Client: The target is a copper-translocating P-type ATPase from Saprospira, possibly just one domain of it.

Target sequence: MKKLVFKTSLQCANCQAKVQDELNAIPGLNWRLDLADADKKLYAEGDDIKAEKIIETIEDYGFDIELIDEE

Starting antibody Fv: VH: QVQLVESGGGLVQPGGSLRLSCAASGLTLSKGNVNWVRQAPGKGLEWVSVIFRRGRTEYADSVKGRFTISRHNSKNTLYLEMNSLRPEDTAVYYCARELDPGGGIAVVWGQGTTVTVSS VL: DIQLTQSPSSLSASVGDRVTITCQASQDVKRWLNWYQQKPGKAPKLLIYDVTKLETGVPSRFSASGSGTDFTFTISSLQPEDIATYYCQHLRSYTNPGWTFGGGTKVEIK

Co-folded model of the target and the binder:
């Protein structure tokens, strides 16, 4: 089980809606966006998930993202 | 402050080639997605191509195989190489850079450069 | 591919009139929809992004609403400087990474 935490620019539920279909299409990814957090943290879990794919997905949609923690 | 300036347009014969440039100031092009959009005389806006922040490219079907978008990061400049030009490629070409001001995606536009393809 | 159908293609109205333009998408665009004003010889100017959010410096007489596939752009009281062509735009979705524009609506003063 790999666990990743990202800081994002996804400011609101509407921003989440814009990217959620693409994130849901990533095999094996379980994710959650904490909109109450100042950093708008995206939490990701899965056995074979890759930070690079998650970053590419968010950046291709025009938002900022940065890996800030991994386990 | 933020400015996108297109150049390289001109008159070219069908089958010819041109390279357009879009020089940016006041922002770093490689930190966001950058697009080419064109507008034929008296017509609407037509998306041409994007280069994504990480370098992936996409093209409208009408230009695939003929046009190549690229970005030179140290020059802060976007390019569009256009080959096998056709009369229907005649247009004003704009570069347009996506911005994230929070809560959605805004767009900054250049003023355009004109390409005329005629014999 | 996503298609945007704008209506009407042109209209004439008097100063002070309420002007309404519609944009219909061929599929759900997930709030990836912006509105632009373009005056002759000028680049498009962003007015509204994320369906309803006014860009900085845009007058409050401009507004928009909608969801899913049906979107509406409104000028509450038409001013002479609002003579322009207006475009809706879809930026991207899961199935379509490219931009799509509506056909435009030319607004004139009677």
């Amino acid at each position: 089980m790999k666990k990743l935490v990202f800081k994002t620019s996804l400011q609101c539920a509407n921003c989440q809606a814009k990217v959620q279909d693409e994130l849901n299409a990533i095999p094996g990814l379980n994710w959650r966006l904490d909109l109450a957090d100042a950093d708008k943290k995206l939490y990701a879990e899965g056995d074979d998930i890759k930070a690079e794919k998650i970053i590419e997905t968010i950046e291709d949609y025009g938002f900022d993202i940065e890996l800030i923690d991994e386990e | 402050q933020v400015q996108l300036v297109e150049s390289g347009g001109g008159l070219v014969q069908p089958g010819g080639s041109l390279r357009l440039s879009c020089a940016a100031s006041g922002l770093t092009l490689s930190k966001g997605n950058v697009n080419w959009v064109r507008q034929a005389p008296g017509k609407g806006l037509e998306w041409v191509s994007v280069i994504f922040r990480r370098g992936r490219t996409e093209y409208a079907d009408s230009v695939k195989g003929r046009f190549t978008i690229s970005r030179h990061n140290s020059k802060n400049t976007l390019y569009l190489e256009m080959n096998s030009l056709r009369p229907e490629d005649t247009a004003v070409y704009y570069c347009a850079r996506e911005l994230d001001p929070g809560g959605g995606i805004a767009v900054v536009w250049g003023q355009g450069t004109t390409v005329t393809v005629s014999s | 591919d996503i298609q945007l159908t704008q209506s009407p293609s042109s209209l004439s109205a008097s100063v002070g009139d309420r002007v309404t333009i519609t944009c219909q998408a061929s599929q759900d665009v997930k709030r990836w929809l912006n509105w632009y004003q373009q005056k002759p010889g000028k680049a498009p100017k962003l007015l509204i992004y994320d369906v309803t959010k006014l860009e900085t410096g845009v007058p409050s007489r401009f507004s928009a609403s909608g969801s899913g596939t049906d979107f509406t752009f409104t000028i509450s009281s038409l001013q002479p400087e609002d003579i322009a062509t207006y475009y809706c735009q879809h930026l991207r979705s899961y199935t379509n990474p490219g931009w799509t524009f509506g056909g435009g609506t030319k607004v004139e003063i009677k």

Consultant: The structures and binding outcomes we discuss are all computed, and none comes from an experiment.

Client: Numbering each chain sequentially, what does VH G103D do?

Consultant: VH G103, in CDR-H3, only grazes the target's Q11, C12, C15 and K18. The swap is predicted to leave binding about the same, so it is not kept. The aspartate merely brushes C15 and K18, and small gains elsewhere bring no clear benefit.

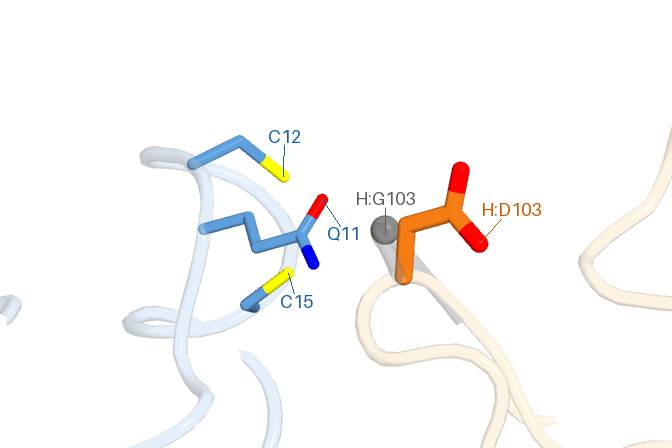
VH G103D near target Q11, C12 and C15, with the old side chain gray, the new one orange and target residues blue. These views use one predicted model apiece and draw its polar contacts as dashes; only those that persist from model to model count as bonds in the text.

Client: What about VH R56N?

Consultant: This CDR-H2 arginine forms a salt bridge with target D60. Asparagine is predicted to impair binding. The mutant has no reliable pose to inspect, but a shorter, neutral side chain presumably cannot replace the charge pair.

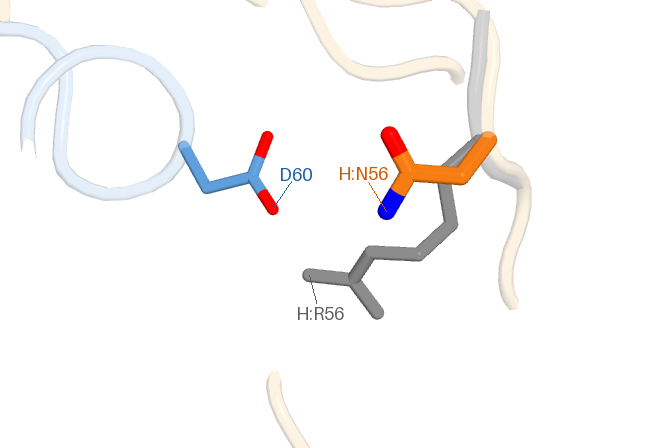
VH R56N, overlaid on the earlier pose, with target D60.

Client: And VL D50L?

Consultant: VL D50, in CDR-L2, pairs with the target's positively charged K18. The swap is predicted to impair binding. Its placement is uncertain, though leucine would leave that lysine without its acidic partner.

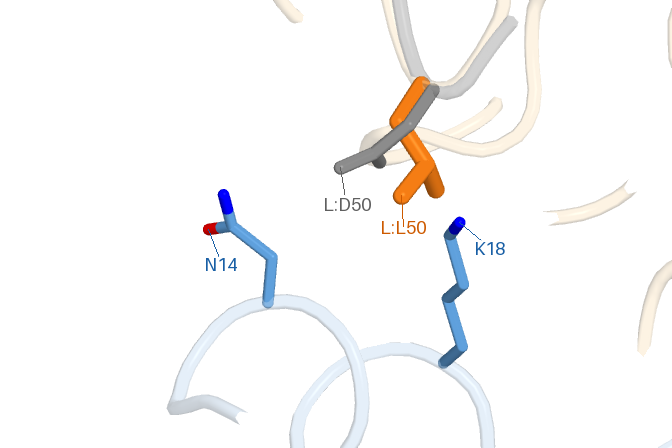
VL D50L, overlaid on the earlier pose, with target N14 and K18.

Client: How does VH R54L fare?

Consultant: The arginine, in CDR-H2, lies against target E56 and makes a salt bridge to E59. Leucine here is predicted to impair binding. No dependable pose emerges; a hydrocarbon side chain probably suits this acidic stretch of helix poorly.

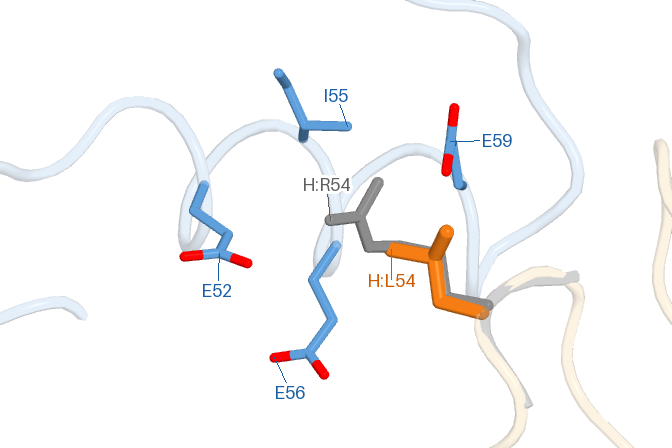
VH R54L, overlaid on the earlier pose, with target E52, I55, E56 and E59.

Client: What happens with VH F52W?

Consultant: VH F52, also in CDR-H2, rests against target D60. The larger ring is predicted to impair binding. Without a trustworthy pose, I can only suggest that the site is particular about ring size and shape.

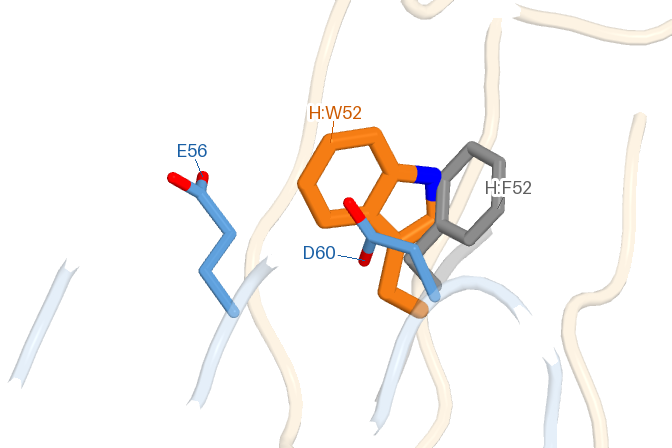
VH F52W with target E56 and D60.

Client: And VH G103S?

Consultant: This is the glycine that skims the target around C15 and K18. Serine is predicted to make little difference to binding, and is set aside. It finds no lasting contact. VL Y94 gains a backbone hydrogen bond to target E22 while CDR-H3 loses some contacts, so the shifts may cancel.

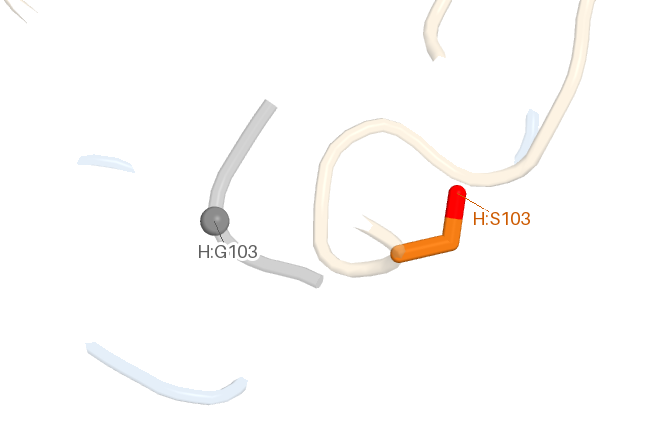
VH G103S, with the old binder overlaid on the new pose and no target residue near enough to draw.

Client: What does VH R53K do?

Consultant: VH R53, in CDR-H2, leans on target E59 and forms salt bridges with both E59 and D64. Predicted binding holds about level, so arginine stays. Lysine keeps the E59 contacts but loses D64, which suggests that bridge contributes little.

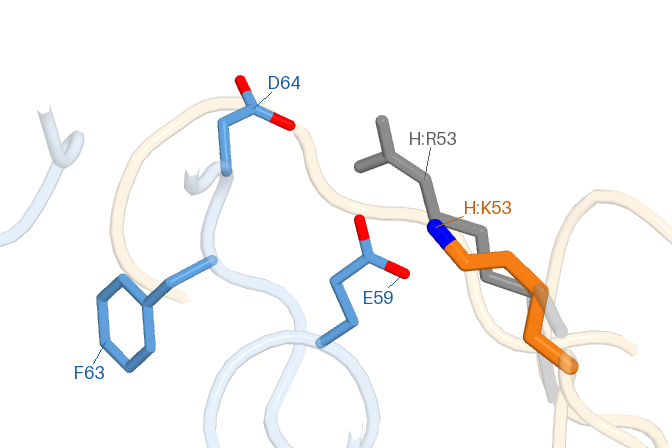
VH R53K with target E59, F63 and D64.

Client: What about VL K30E?

Consultant: This CDR-L1 lysine makes a salt bridge with target D21. Reversing its charge is predicted to impair binding. The pose is unresolved, but glutamate would face another acid, making repulsion the likely cause.

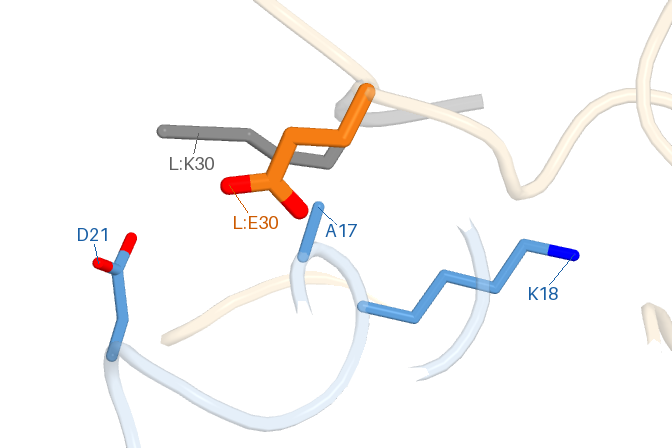
VL K30E, overlaid on the earlier pose, with target A17, K18 and D21.

Client: And VH R56L?

Consultant: It replaces the arginine paired with target D60. This mutant is predicted to impair binding, again with no reliable pose. Polar and nonpolar neutral replacements both fall short, pointing to a need for arginine's charge or reach.

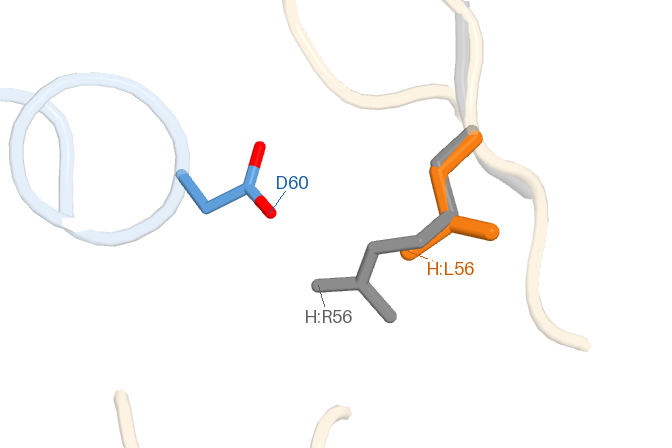
VH R56L, overlaid on the earlier pose, with target D60.

Client: How about VL Y94L?

Consultant: VL Y94, in CDR-L3, sits against target E22 and A25, and its backbone hydrogen-bonds to Y61. Leucine is predicted to improve binding, making this the best design so far. It keeps those contacts and adds a backbone hydrogen bond to E22. The smaller side chain may let the loop settle closer to the helix.

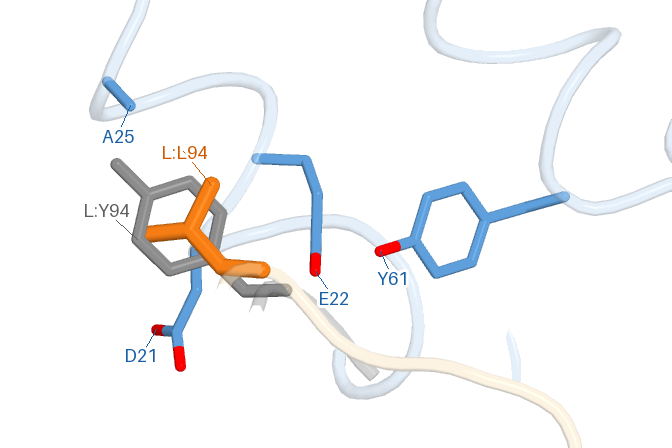
VL Y94L with target D21, E22, A25 and Y61.

Client: On that design, what does VL W32L do?

Consultant: The CDR-L1 tryptophan contacts target K18, Y61 and F63, and hydrogen-bonds to K18's backbone. The swap is predicted to improve binding greatly, and is carried forward with VL Y94L.

Leucine retains only the packing against K18 and Y61. However, the VH G103 backbone now hydrogen-bonds to K18, and VL L94 reaches target D21 while losing its bond to Y61. VH D100 also no longer sits close to the like-charged target D64. Removing bulk plausibly lets the whole interface seat better.

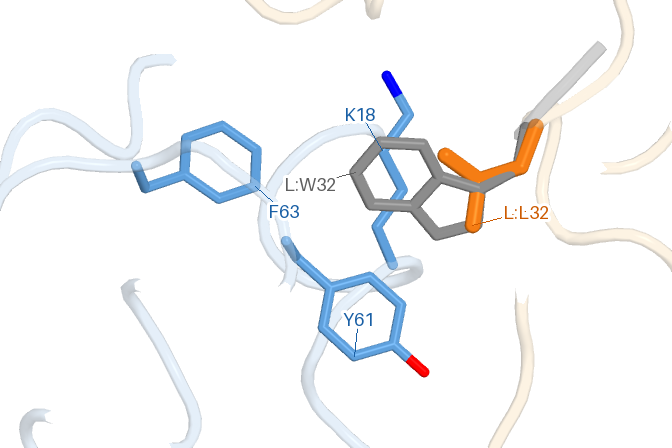
VL W32L with target K18, Y61 and F63.

Client: And VH D100Y?

Consultant: In the best design so far, this CDR-H3 aspartate lies against target G62. Tyrosine is predicted to improve binding, so it joins the two leucines. It also rests on G62, while VH R53 trades its E59 salt bridge for hydrogen bonds to the backbone of target E59 and F63. A neutral ring may cover the exposed glycine better than an acid does on this acidic face.

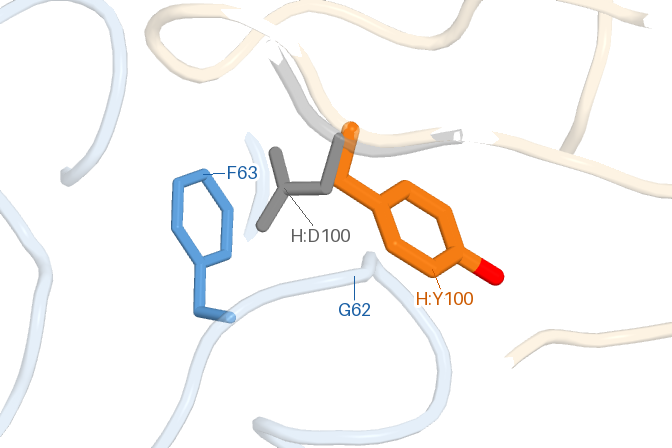
VH D100Y with target G62 and F63.

Client: What happens with VL D50M?

Consultant: VL D50 still holds its salt bridge to target K18. Methionine is predicted to impair binding severely. It hardly reaches K18, and VL R31 loses contact with target N14. A flexible neutral chain seems no substitute for the charge.

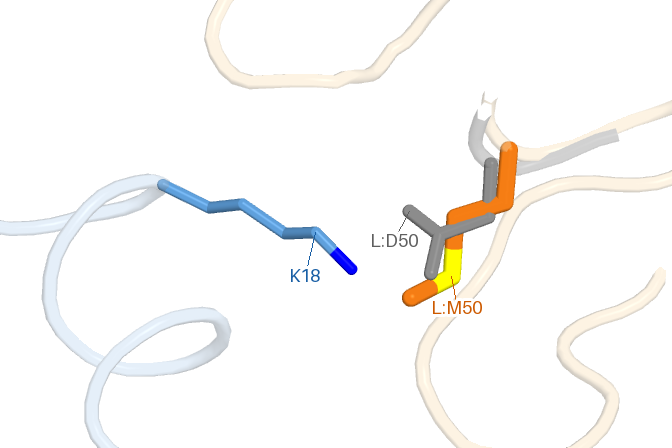
VL D50M with target K18.

Client: What about VH F52H?

Consultant: The phenylalanine still lies against target D60. Histidine is predicted to impair binding sharply. It keeps that packing and even hydrogen-bonds to D60, and VL R92 gains contact there too, but VH N33 loses its hydrogen bond to D60's backbone. Taken with the tryptophan mutant, this suggests phenylalanine's particular fit matters more than an added polar bond.

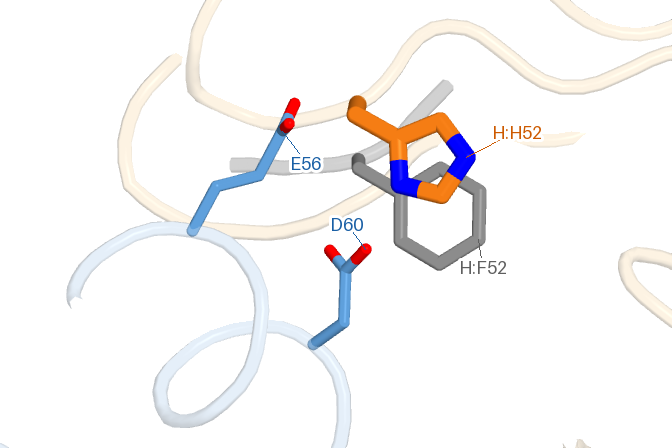
VH F52H with target E56 and D60.

Client: How does VL K30Y fare?

Consultant: It removes the lysine bridging to target D21. Binding is predicted to be essentially unchanged, and the lysine is retained. Tyrosine hydrogen-bonds to D21 and lies against both it and A17, apparently making up for the bridge. Positive charge therefore looks optional here.

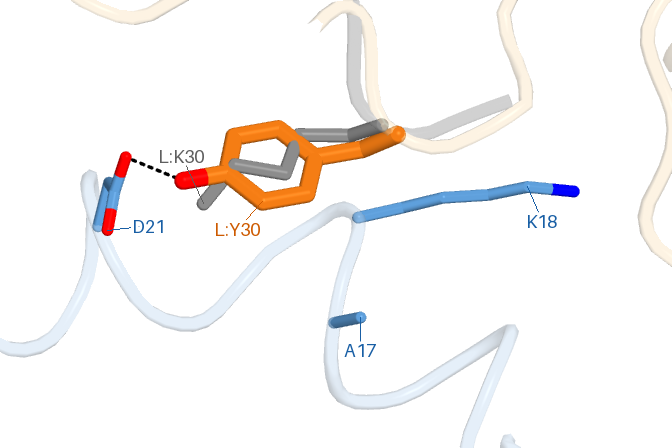
VL K30Y with target A17, K18 and D21.

Client: And VL S93D?

Consultant: By now this CDR-L3 serine only brushes target E22 and Y61. The swap has no clear predicted effect on binding and is not adopted. Aspartate touches the same residues just as lightly, probably too little for its charge to matter.

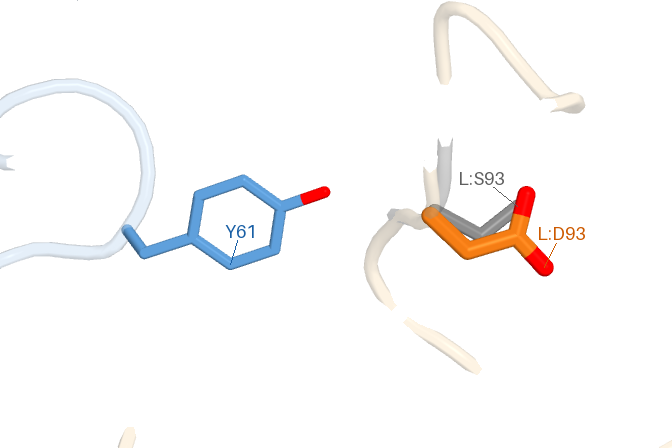
VL S93D with target Y61.

Client: What does VL D50V do?

Consultant: It replaces the acid paired with target K18. Valine is predicted to impair binding heavily. It makes no persistent target contact. Leucine, methionine and valine differ in shape but all lack the negative charge, the likeliest explanation for their shared outcome.

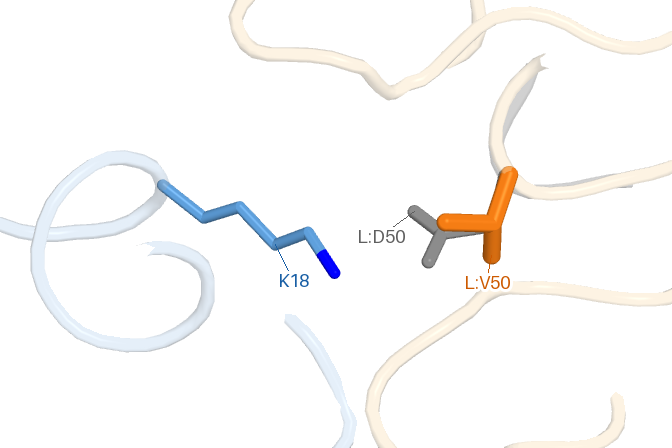
VL D50V with target K18.

Client: What about VH R53L?

Consultant: The arginine now rests on target E59 and hydrogen-bonds to the backbone of E59 and F63. Predicted binding barely moves, so the best design so far stands. Leucine loses both bonds and scarcely touches E59. The contacts don't explain why that costs so little.

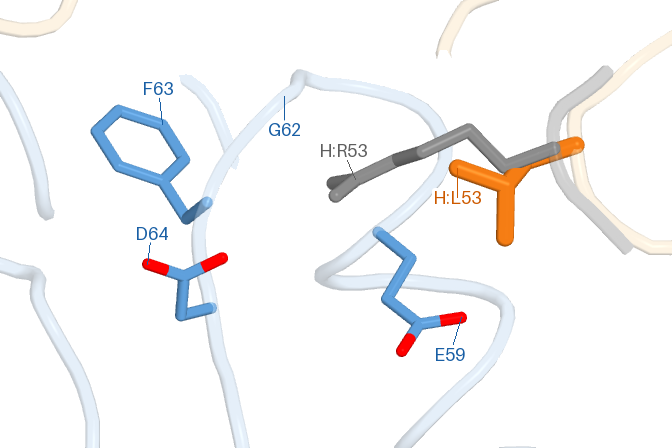
VH R53L with target E59, G62, F63 and D64.

Client: Which design comes out best overall?

Consultant: The one combining VL Y94L, VL W32L and VH D100Y. It is predicted to bind far better than the starting antibody, with a confidently modelled interface.

Final sequences: VH: QVQLVESGGGLVQPGGSLRLSCAASGLTLSKGNVNWVRQAPGKGLEWVSVIFRRGRTEYADSVKGRFTISRHNSKNTLYLEMNSLRPEDTAVYYCARELYPGGGIAVVWGQGTTVTVSS VL: DIQLTQSPSSLSASVGDRVTITCQASQDVKRLLNWYQQKPGKAPKLLIYDVTKLETGVPSRFSASGSGTDFTFTISSLQPEDIATYYCQHLRSLTNPGWTFGGGTKVEIK

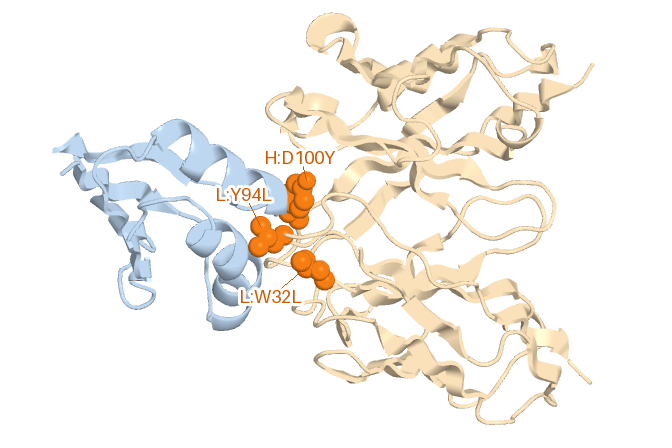
The final complex, with the target pale blue, the binder pale orange and side chains that differ from the start as orange spheres.

Client: So what does this target want from a binder?

Consultant: The predictions favor matching its helical charges: an acid at VL 50 for target K18, and arginines at VH 54 and VH 56 for target E59 and D60. They also favor phenylalanine at VH 52 against D60, with VH N33 bonding to that residue's backbone.

Among the packing positions, they prefer leucine to a large aromatic at VL 32, against target K18 and Y61, and at VL 94, against target D21, E22 and A25. Tyrosine is favored over aspartate at VH 100, on target G62.

VH 53, VH 103 and VL 93 tolerate the swaps tried, and VL 30 accepts lysine or tyrosine. The predictions argue against an acid at VL 30, nonpolar residues at VL 50, neutral replacements at VH 54 or VH 56, and tryptophan or histidine at VH 52.